Client: The target is the protein archease: MLGGRARLMFTGALIPFEGLNVEGGYRFLEHSSDVYVEAWGESLEEAFRQAAKAMFDTMTDLRLVEHRVEVEVSAEGFDEQELLYSWLEALLVKYEVESLLFSEFKIYPIRREGEILKLKASAYGEPLNLEKHPSKVEIKAVTYHLMEIERMEKGFRVRVLFDS

The starting nanobody, numbered sequentially, is: QVQLVESGGGLVQAGGSLRLSCAASGSIFRILLMGWYRQAPGKQREVVATSFSAGSTLYADSVKGRFTISRDNDKNTVDLQMNNLKPEDTADYYCRARVADWSGEVDDYWGQGTQVTVSS

Folding the sequences together gives this model.
Amino acid sequence: MLGGRARLMFTGALIPFEGLNVEGGYRFLEHSSDVYVEAWGESLEEAFRQAAKAMFDTMTDLRLVEHRVEVEVSAEGFDEQELLYSWLEALLVKYEVESLLFSEFKIYPIRREGEILKLKASAYGEPLNLEKHPSKVEIKAVTYHLMEIERMEKGFRVRVLFDS
Amino acid sequence: QVQLVESGGGLVQAGGSLRLSCAASGSIFRILLMGWYRQAPGKQREVVATSFSAGSTLYADSVKGRFTISRDNDKNTVDLQMNNLKPEDTADYYCRARVADWSGEVDDYWGQGTQVTVSS
Repeated sequence: MLGGRARLMFTGALIPFEGLNVEGGYRFLEHSSDVYVEAWGESLEEAFRQAAKAMFDTMTDLRLVEHRVEVEVSAEGFDEQELLYSWLEALLVKYEVESLLFSEFKIYPIRREGEILKLKASAYGEPLNLEKHPSKVEIKAVTYHLMEIERMEKGFRVRVLFDS
Repeated sequence: QVQLVESGGGLVQAGGSLRLSCAASGSIFRILLMGWYRQAPGKQREVVATSFSAGSTLYADSVKGRFTISRDNDKNTVDLQMNNLKPEDTADYYCRARVADWSGEVDDYWGQGTQVTVSS
């Protein structure tokens, strides 16, 4: 965190996000008009976490988003692609409705209940502050177009295109 | 509070067509997804078709080329055009919508169902 461990601003104490040693990452791929992201990790949950980080890094400087609130987020789908779509859309809705930016996520193990995959997570961030958080690229929608989920020898890779 | 109302079910001869419609009303900020599911007697509910907010669509393999999902975001409706119907398409058809409300909460809503019977 810039300027030390915590500063109490919005809902009380800054929530520590310590102890996550996670192998994963994301990168931006070339696309003519939209934002195309590749994210990966040792688990499907980690790849989904990295995709969410990439989405917010698209819209602002992720390094400037402090962990001042924790919000519970859930998603579901009948397969992994619908689940990824629903995960990212739920976060985008929080940004659009509540003006919340997120920079970190804790995704619990994805569960199957009948034919439905279910995801629960905590998202960590703070309210948008136009004097603090730069406006980079506006994301209008998460899309299913060009979406990929691939199981690799060690872990998972996802690709998702954001309409900008 | 969101409500989904289906219509368009009924009895049809094999090879015929039906069009199902579903309208969402209530406290809606954005509909993230709308889709159709079906449940035949003695079977589990299965997905038929899904329309995402960005316009992408998914179909179950058993209905590809025969069914077409379409969505009207201005009216908050989703339709399912079912062509070349087969007896195995006989089921209760349910509309589903995943809806964000004005507080930022996202929930799933289901219609009450409409029966489709395809006679041979």

Consultant: All structures and effects here come from computer prediction, with no binding measurements behind them.

Client: What happens with the binder's Arg30 to Ser and Thr50 to Ala?

Consultant: The pair is predicted to weaken binding. Arg30, in CDR1, forms a salt bridge with the target's Glu96, while Thr50, in CDR2, has no steady contact. The design cannot be placed reliably, and the lost charge is the likelier cause.

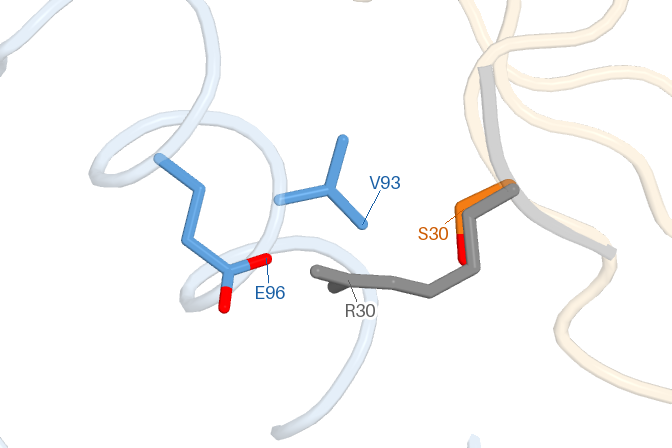
Arg30 to Ser, overlaid on the earlier pose by target Val93 and Glu96, with the old side chain gray, the new orange and the target blue. The close-ups each come from a single predicted structure, whose polar contacts are dashed; only those that persist from model to model count as bonds in the text.

Client: And Gly104 to Ile, Glu105 to Thr and Asp108 to Glu, in CDR3?

Consultant: Predicted binding weakens, with no dependable pose. Gly104's backbone and Glu105's carboxylate both engage the target's Lys94. Threonine cannot keep that salt bridge, and Glu108 retains a negative charge that sat near the target's Glu76.

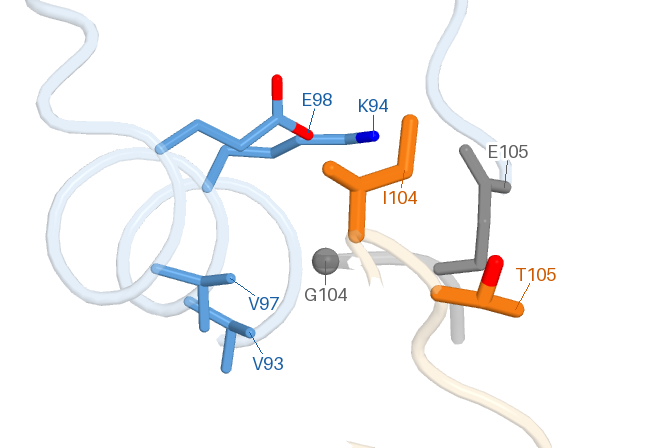
Gly104 to Ile and Glu105 to Thr, with target Val93, Lys94, Val97 and Glu98.

Client: What about Arg30 to Gly alone?

Consultant: It is predicted to weaken binding, leaving the placement uncertain. Glycine has no side chain to pair with the target's Glu96.

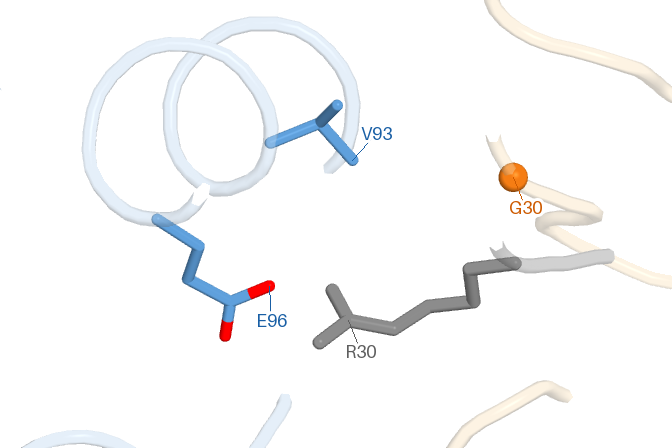
Arg30 to Gly, with target Val93 and Glu96.

Client: And Arg30 to Tyr?

Consultant: Weaker binding is expected, again without a settled pose. Tyrosine is large and can hydrogen-bond, so arginine's positive charge is probably what suits the target's Glu96.

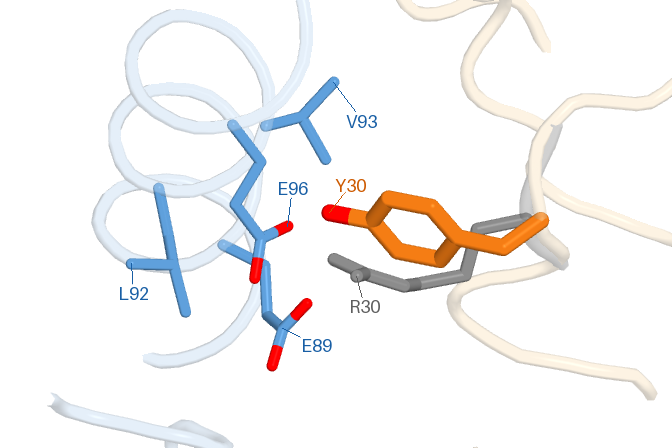
Arg30 to Tyr, overlaid on the earlier pose by target Glu89, Leu92, Val93 and Glu96.

Client: How about Phe52 to Lys, Leu58 to Trp and Ser103 to Ala?

Consultant: Together they are predicted to weaken binding. In CDR2, Phe52 lies against the target's Tyr85 and Tyr144, and Leu58 against Tyr144; Ser103 only grazes Val97 and Glu98. No clear pose emerges, so the substitutions' roles remain open.

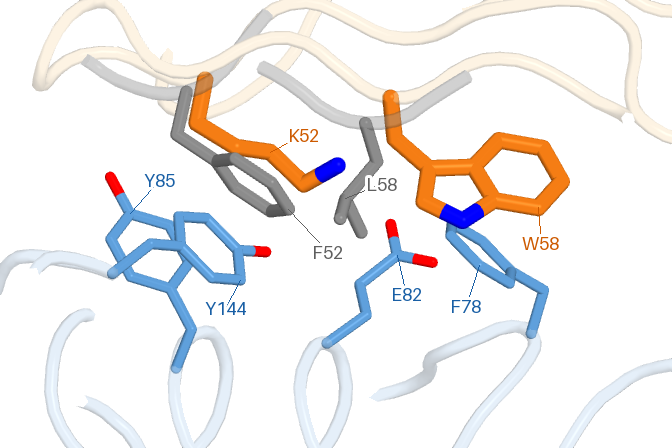
Phe52 to Lys and Leu58 to Trp, with target Phe78, Glu82, Tyr85 and Tyr144.

Client: What of Arg96 to Asn with Arg98 to Ile?

Consultant: Modelled binding weakens, and the pose becomes unreliable. In CDR3, Arg96 pairs with the target's Glu82, while Arg98 brushes Glu76 and its surroundings. Removing two positive charges may suit this acidic patch poorly.

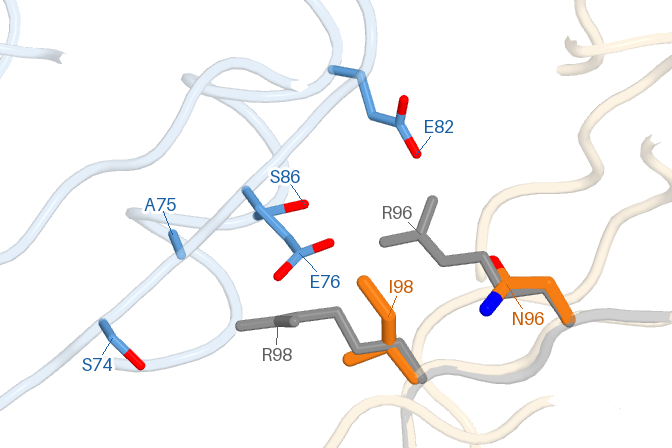
Arg96 to Asn and Arg98 to Ile, overlaid on the earlier pose by target Glu76, Glu82 and Ser86.

Client: And Leu58 to Trp by itself?

Consultant: That is predicted to strengthen binding greatly, and this design becomes the template. Both side chains rest on the target's Tyr144, so the contacts alone do not explain the gain, though tryptophan offers a broader surface. The earlier triple's loss therefore probably involves Lys52 or Ala103.

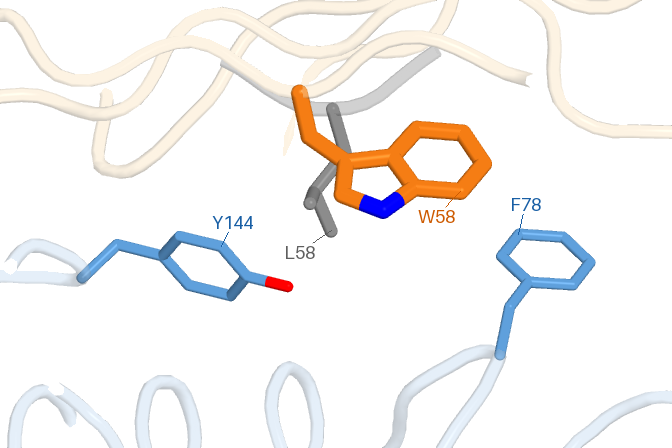
Leu58 to Trp, with target Phe78 and Tyr144.

Client: On that template, what about Leu32 to Val, Trp102 to Met and Glu105 to Gln?

Consultant: Predicted binding weakens sharply, with no trustworthy pose. Leu32 touches the target's Glu89 and makes a backbone hydrogen bond with Tyr85, while Trp102 just skims Val97. Valine's shorter reach and glutamine's inability to form a salt bridge with the target's Lys94 could both contribute.

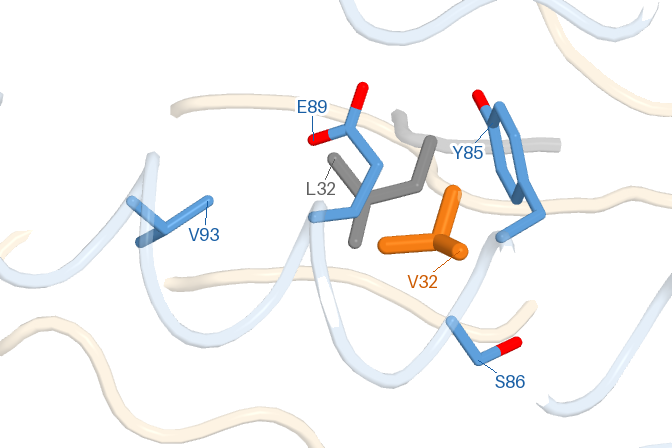
Leu32 to Val, with target Tyr85, Ser86, Glu89 and Val93.

Client: How do Leu33 to Val, Gly104 to Ala and Asp108 to Ser fare?

Consultant: They are predicted to strengthen binding substantially, and all enter the template. Ala104 keeps the backbone bond to the target's Lys94 and nestles against Val93, Lys94, Val97 and Glu98 on that helix. Ser108 replaces a like-charge encounter with a hydrogen bond to the target's Glu76, which also gains a salt bridge from the binder's Arg96. Val33 keeps contact with the target's Tyr85 but leaves Glu82, now touched by the binder's Phe52. No single substitution can take the credit.

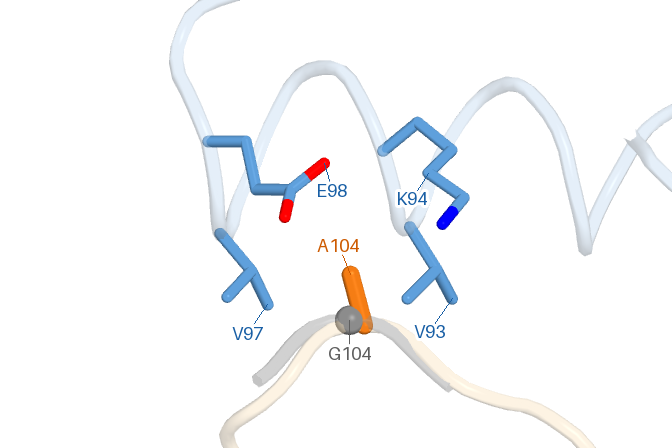
Gly104 to Ala, with target Val93, Lys94, Val97 and Glu98.

Client: What about Ala54 to Ser, Trp58 to Ala and Ala104 to Gly?

Consultant: Much weaker binding is predicted. Position 54 touches the target's Thr143 either way. Trp58 now sits on the target's Phe78, a contact alanine loses, and Gly104 hardly reaches the helix. The binder's Tyr37 picks up Phe78, apparently without making up for the lost packing.

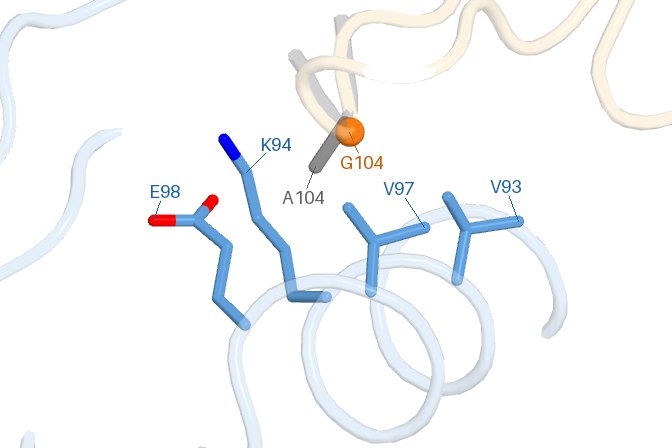
Ala104 to Gly, with target Val93, Lys94, Val97 and Glu98.

Client: And Trp58 to His?

Consultant: Histidine is predicted to weaken binding. It still meets the target's Phe78, but its smaller, more polar ring presumably covers that hydrophobic side chain less well.

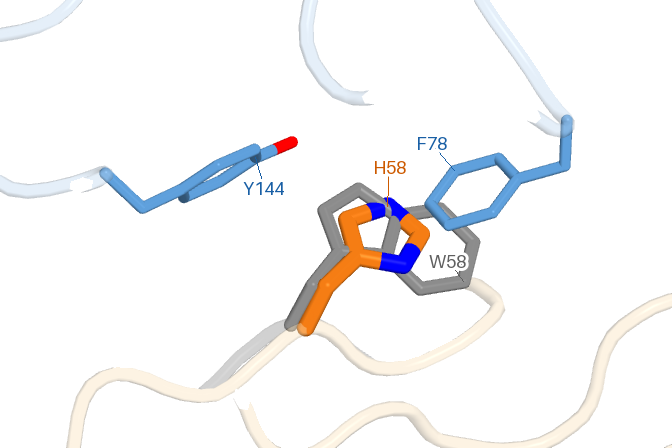
Trp58 to His, with target Phe78 and Tyr144.

Client: Then Thr50 to Ser, Trp58 to Phe and Ala104 to Ile?

Consultant: Computed binding weakens markedly. Phe58 stays on the target's Phe78, but Ser50 nearly loses the contact threonine makes there. Ile104 gives up the target's Val93 and the backbone bond to Lys94, and the binder's Glu105 loses its salt bridge. Isoleucine may be too bulky here, and the binder's new contacts through Phe29 and Ser56 do not appear to compensate.

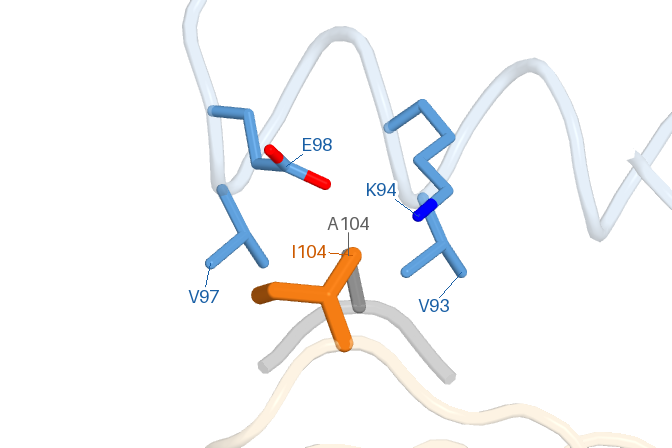
Ala104 to Ile, with target Val93, Lys94, Val97 and Glu98.

Client: What about Arg30 to Trp with Trp58 to Met?

Consultant: This design is predicted to weaken binding severely and has no reliable pose. It removes an arginine now bridging the target's Glu89 and Glu96, plus the aromatic ring on Phe78. Single substitutions suggest both matter.

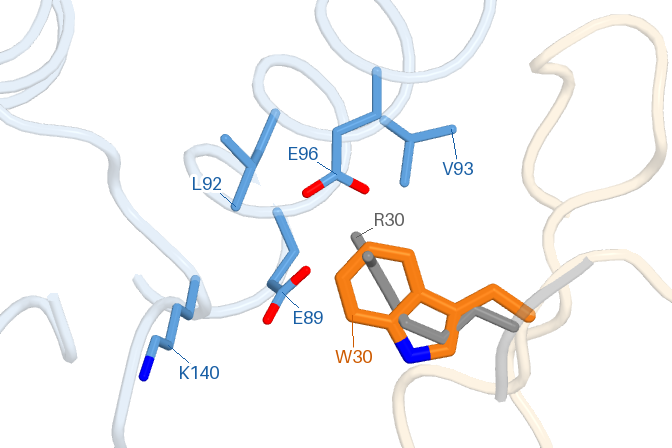
Arg30 to Trp, with target Glu89, Leu92, Val93, Glu96 and Lys140.

Client: And Phe29 to Tyr with Arg98 to Leu?

Consultant: Binding is predicted to strengthen, so both join the template. In CDR1, Tyr29 keeps phenylalanine's contact with the target's Val97, adds Val93 and hydrogen-bonds to Glu96. Leu98 still leans on the target's Glu76, although arginine's salt bridge there and hydrogen bond to Ser86 disappear. The binder's Val33 also reaches the target's Glu82. Tyrosine's additions are a plausible cause, but neither substitution is isolated.

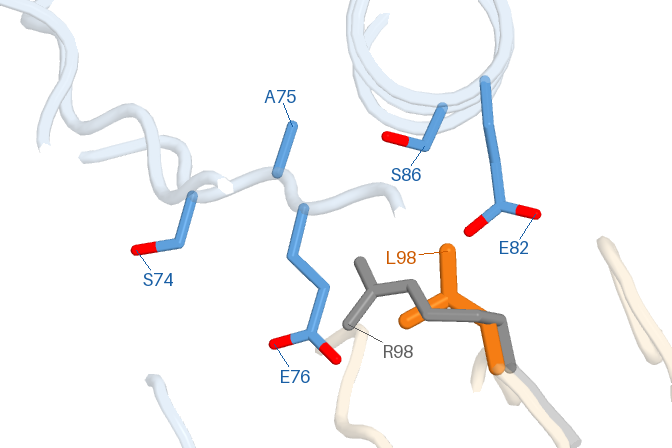
Arg98 to Leu, with target Glu76, Glu82 and Ser86.

Client: How about Leu98 to Lys and Val106 to Thr?

Consultant: The predicted effect is weaker binding. Lys98 gains a salt bridge with the target's Glu82 and hydrogen bonds to Ser86 and Glu76's backbone. However, Thr106 largely loses valine's packing on the target's Ala90, and the binder's Val33 and Arg45 lose packing too. Those losses may outweigh the polar gains.

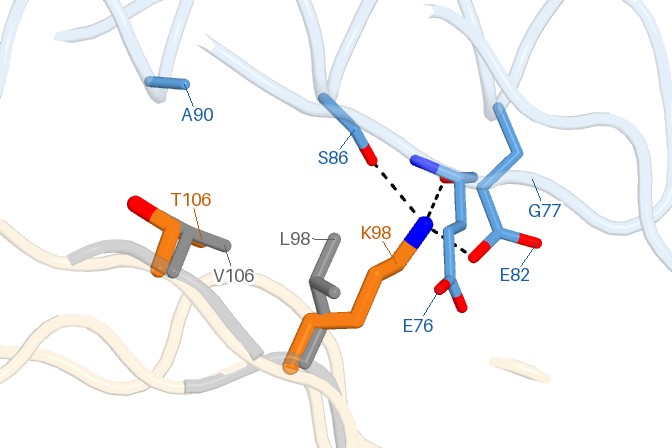
Leu98 to Lys and Val106 to Thr, with target Glu76, Glu82, Ser86 and Ala90.

Client: And Ser53 to Phe with Leu98 to Glu?

Consultant: Predicted binding is essentially unchanged, and the template stays. Phe53 keeps the backbone bond to the target's Tyr85, trading serine's other hydrogen bond for contact with Ala141. Glu98 hydrogen-bonds to the target's Ser86 but sits near the like charges of Glu76 and Glu82. Gains and losses may cancel.

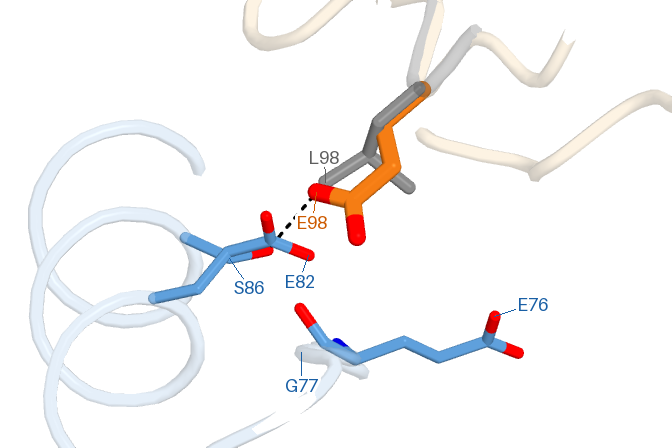
Leu98 to Glu, with target Glu76, Glu82 and Ser86.

Client: What does Thr50 to Ile do?

Consultant: It leaves predicted binding about level and is not kept. Both branched side chains touch the target's Phe78, suggesting that the hydroxyl is dispensable.

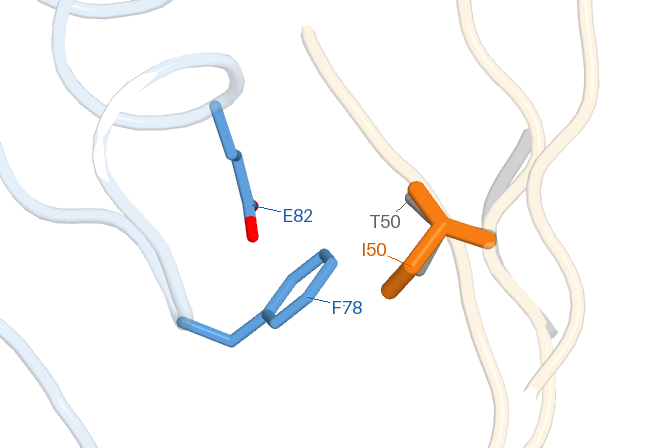
Thr50 to Ile, with target Phe78 and Glu82.

Client: And Tyr29 to Phe, Val33 to Ser and Leu98 to Arg?

Consultant: They are predicted to weaken binding considerably. Phe29 loses the target's Val93 and Glu96, while Ser33 leaves Tyr85 and scarcely reaches Glu82. Arg98 regains its polar contacts, but the binder's Arg30 loses its bridge to the target's Glu89, and framework packing recedes. The design undoes a favorable pair, and losing valine's hydrophobic surface probably adds to the cost.

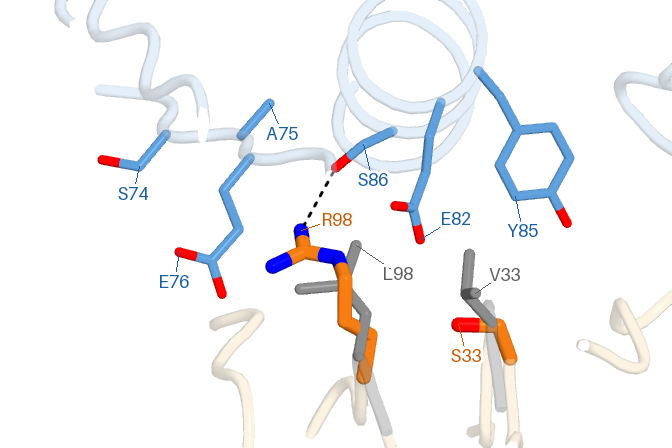
Leu98 to Arg and Val33 to Ser, with target Glu76, Glu82, Tyr85 and Ser86.

Client: Which design is best overall?

Consultant: The one carrying Tyr29, Val33, Trp58, Leu98, Ala104 and Ser108, predicted to bind far more strongly than the start: QVQLVESGGGLVQAGGSLRLSCAASGSIYRILVMGWYRQAPGKQREVVATSFSAGSTWYADSVKGRFTISRDNDKNTVDLQMNNLKPEDTADYYCRALVADWSAEVDSYWGQGTQVTVSS

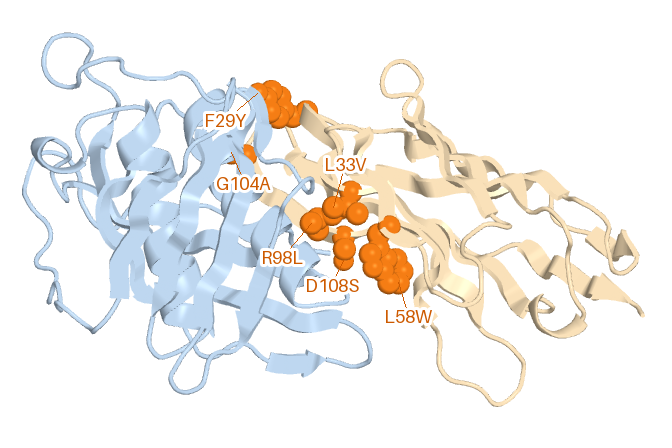
The final complex, target pale blue and binder pale orange, with substituted side chains as orange spheres.

Client: So what does this target want from a binder?

Consultant: The predictions favor close packing alongside a few well-placed charges. The clearest preferences, seen with single substitutions, are a large aromatic at binder position 58, on the target's Phe78, and arginine at 30, facing Glu89 and Glu96.

The rest is inferred from combined substitutions. Against the target's helix around Val93, the predictions favor tyrosine at 29, small alanine at 104, valine at 106 and glutamate at 105 for Lys94. Around the target's Tyr85, they favor hydrophobic Leu32, Val33 and Phe52. The target's acidic Glu76 and Glu82 suit the binder's Arg96 and neutral Ser108, while position 98 seems not to need a positive charge.

They disfavor removing Arg30, shrinking Trp58, crowding position 104, or trading hydrophobic packing at 33 and 106 for polar side chains.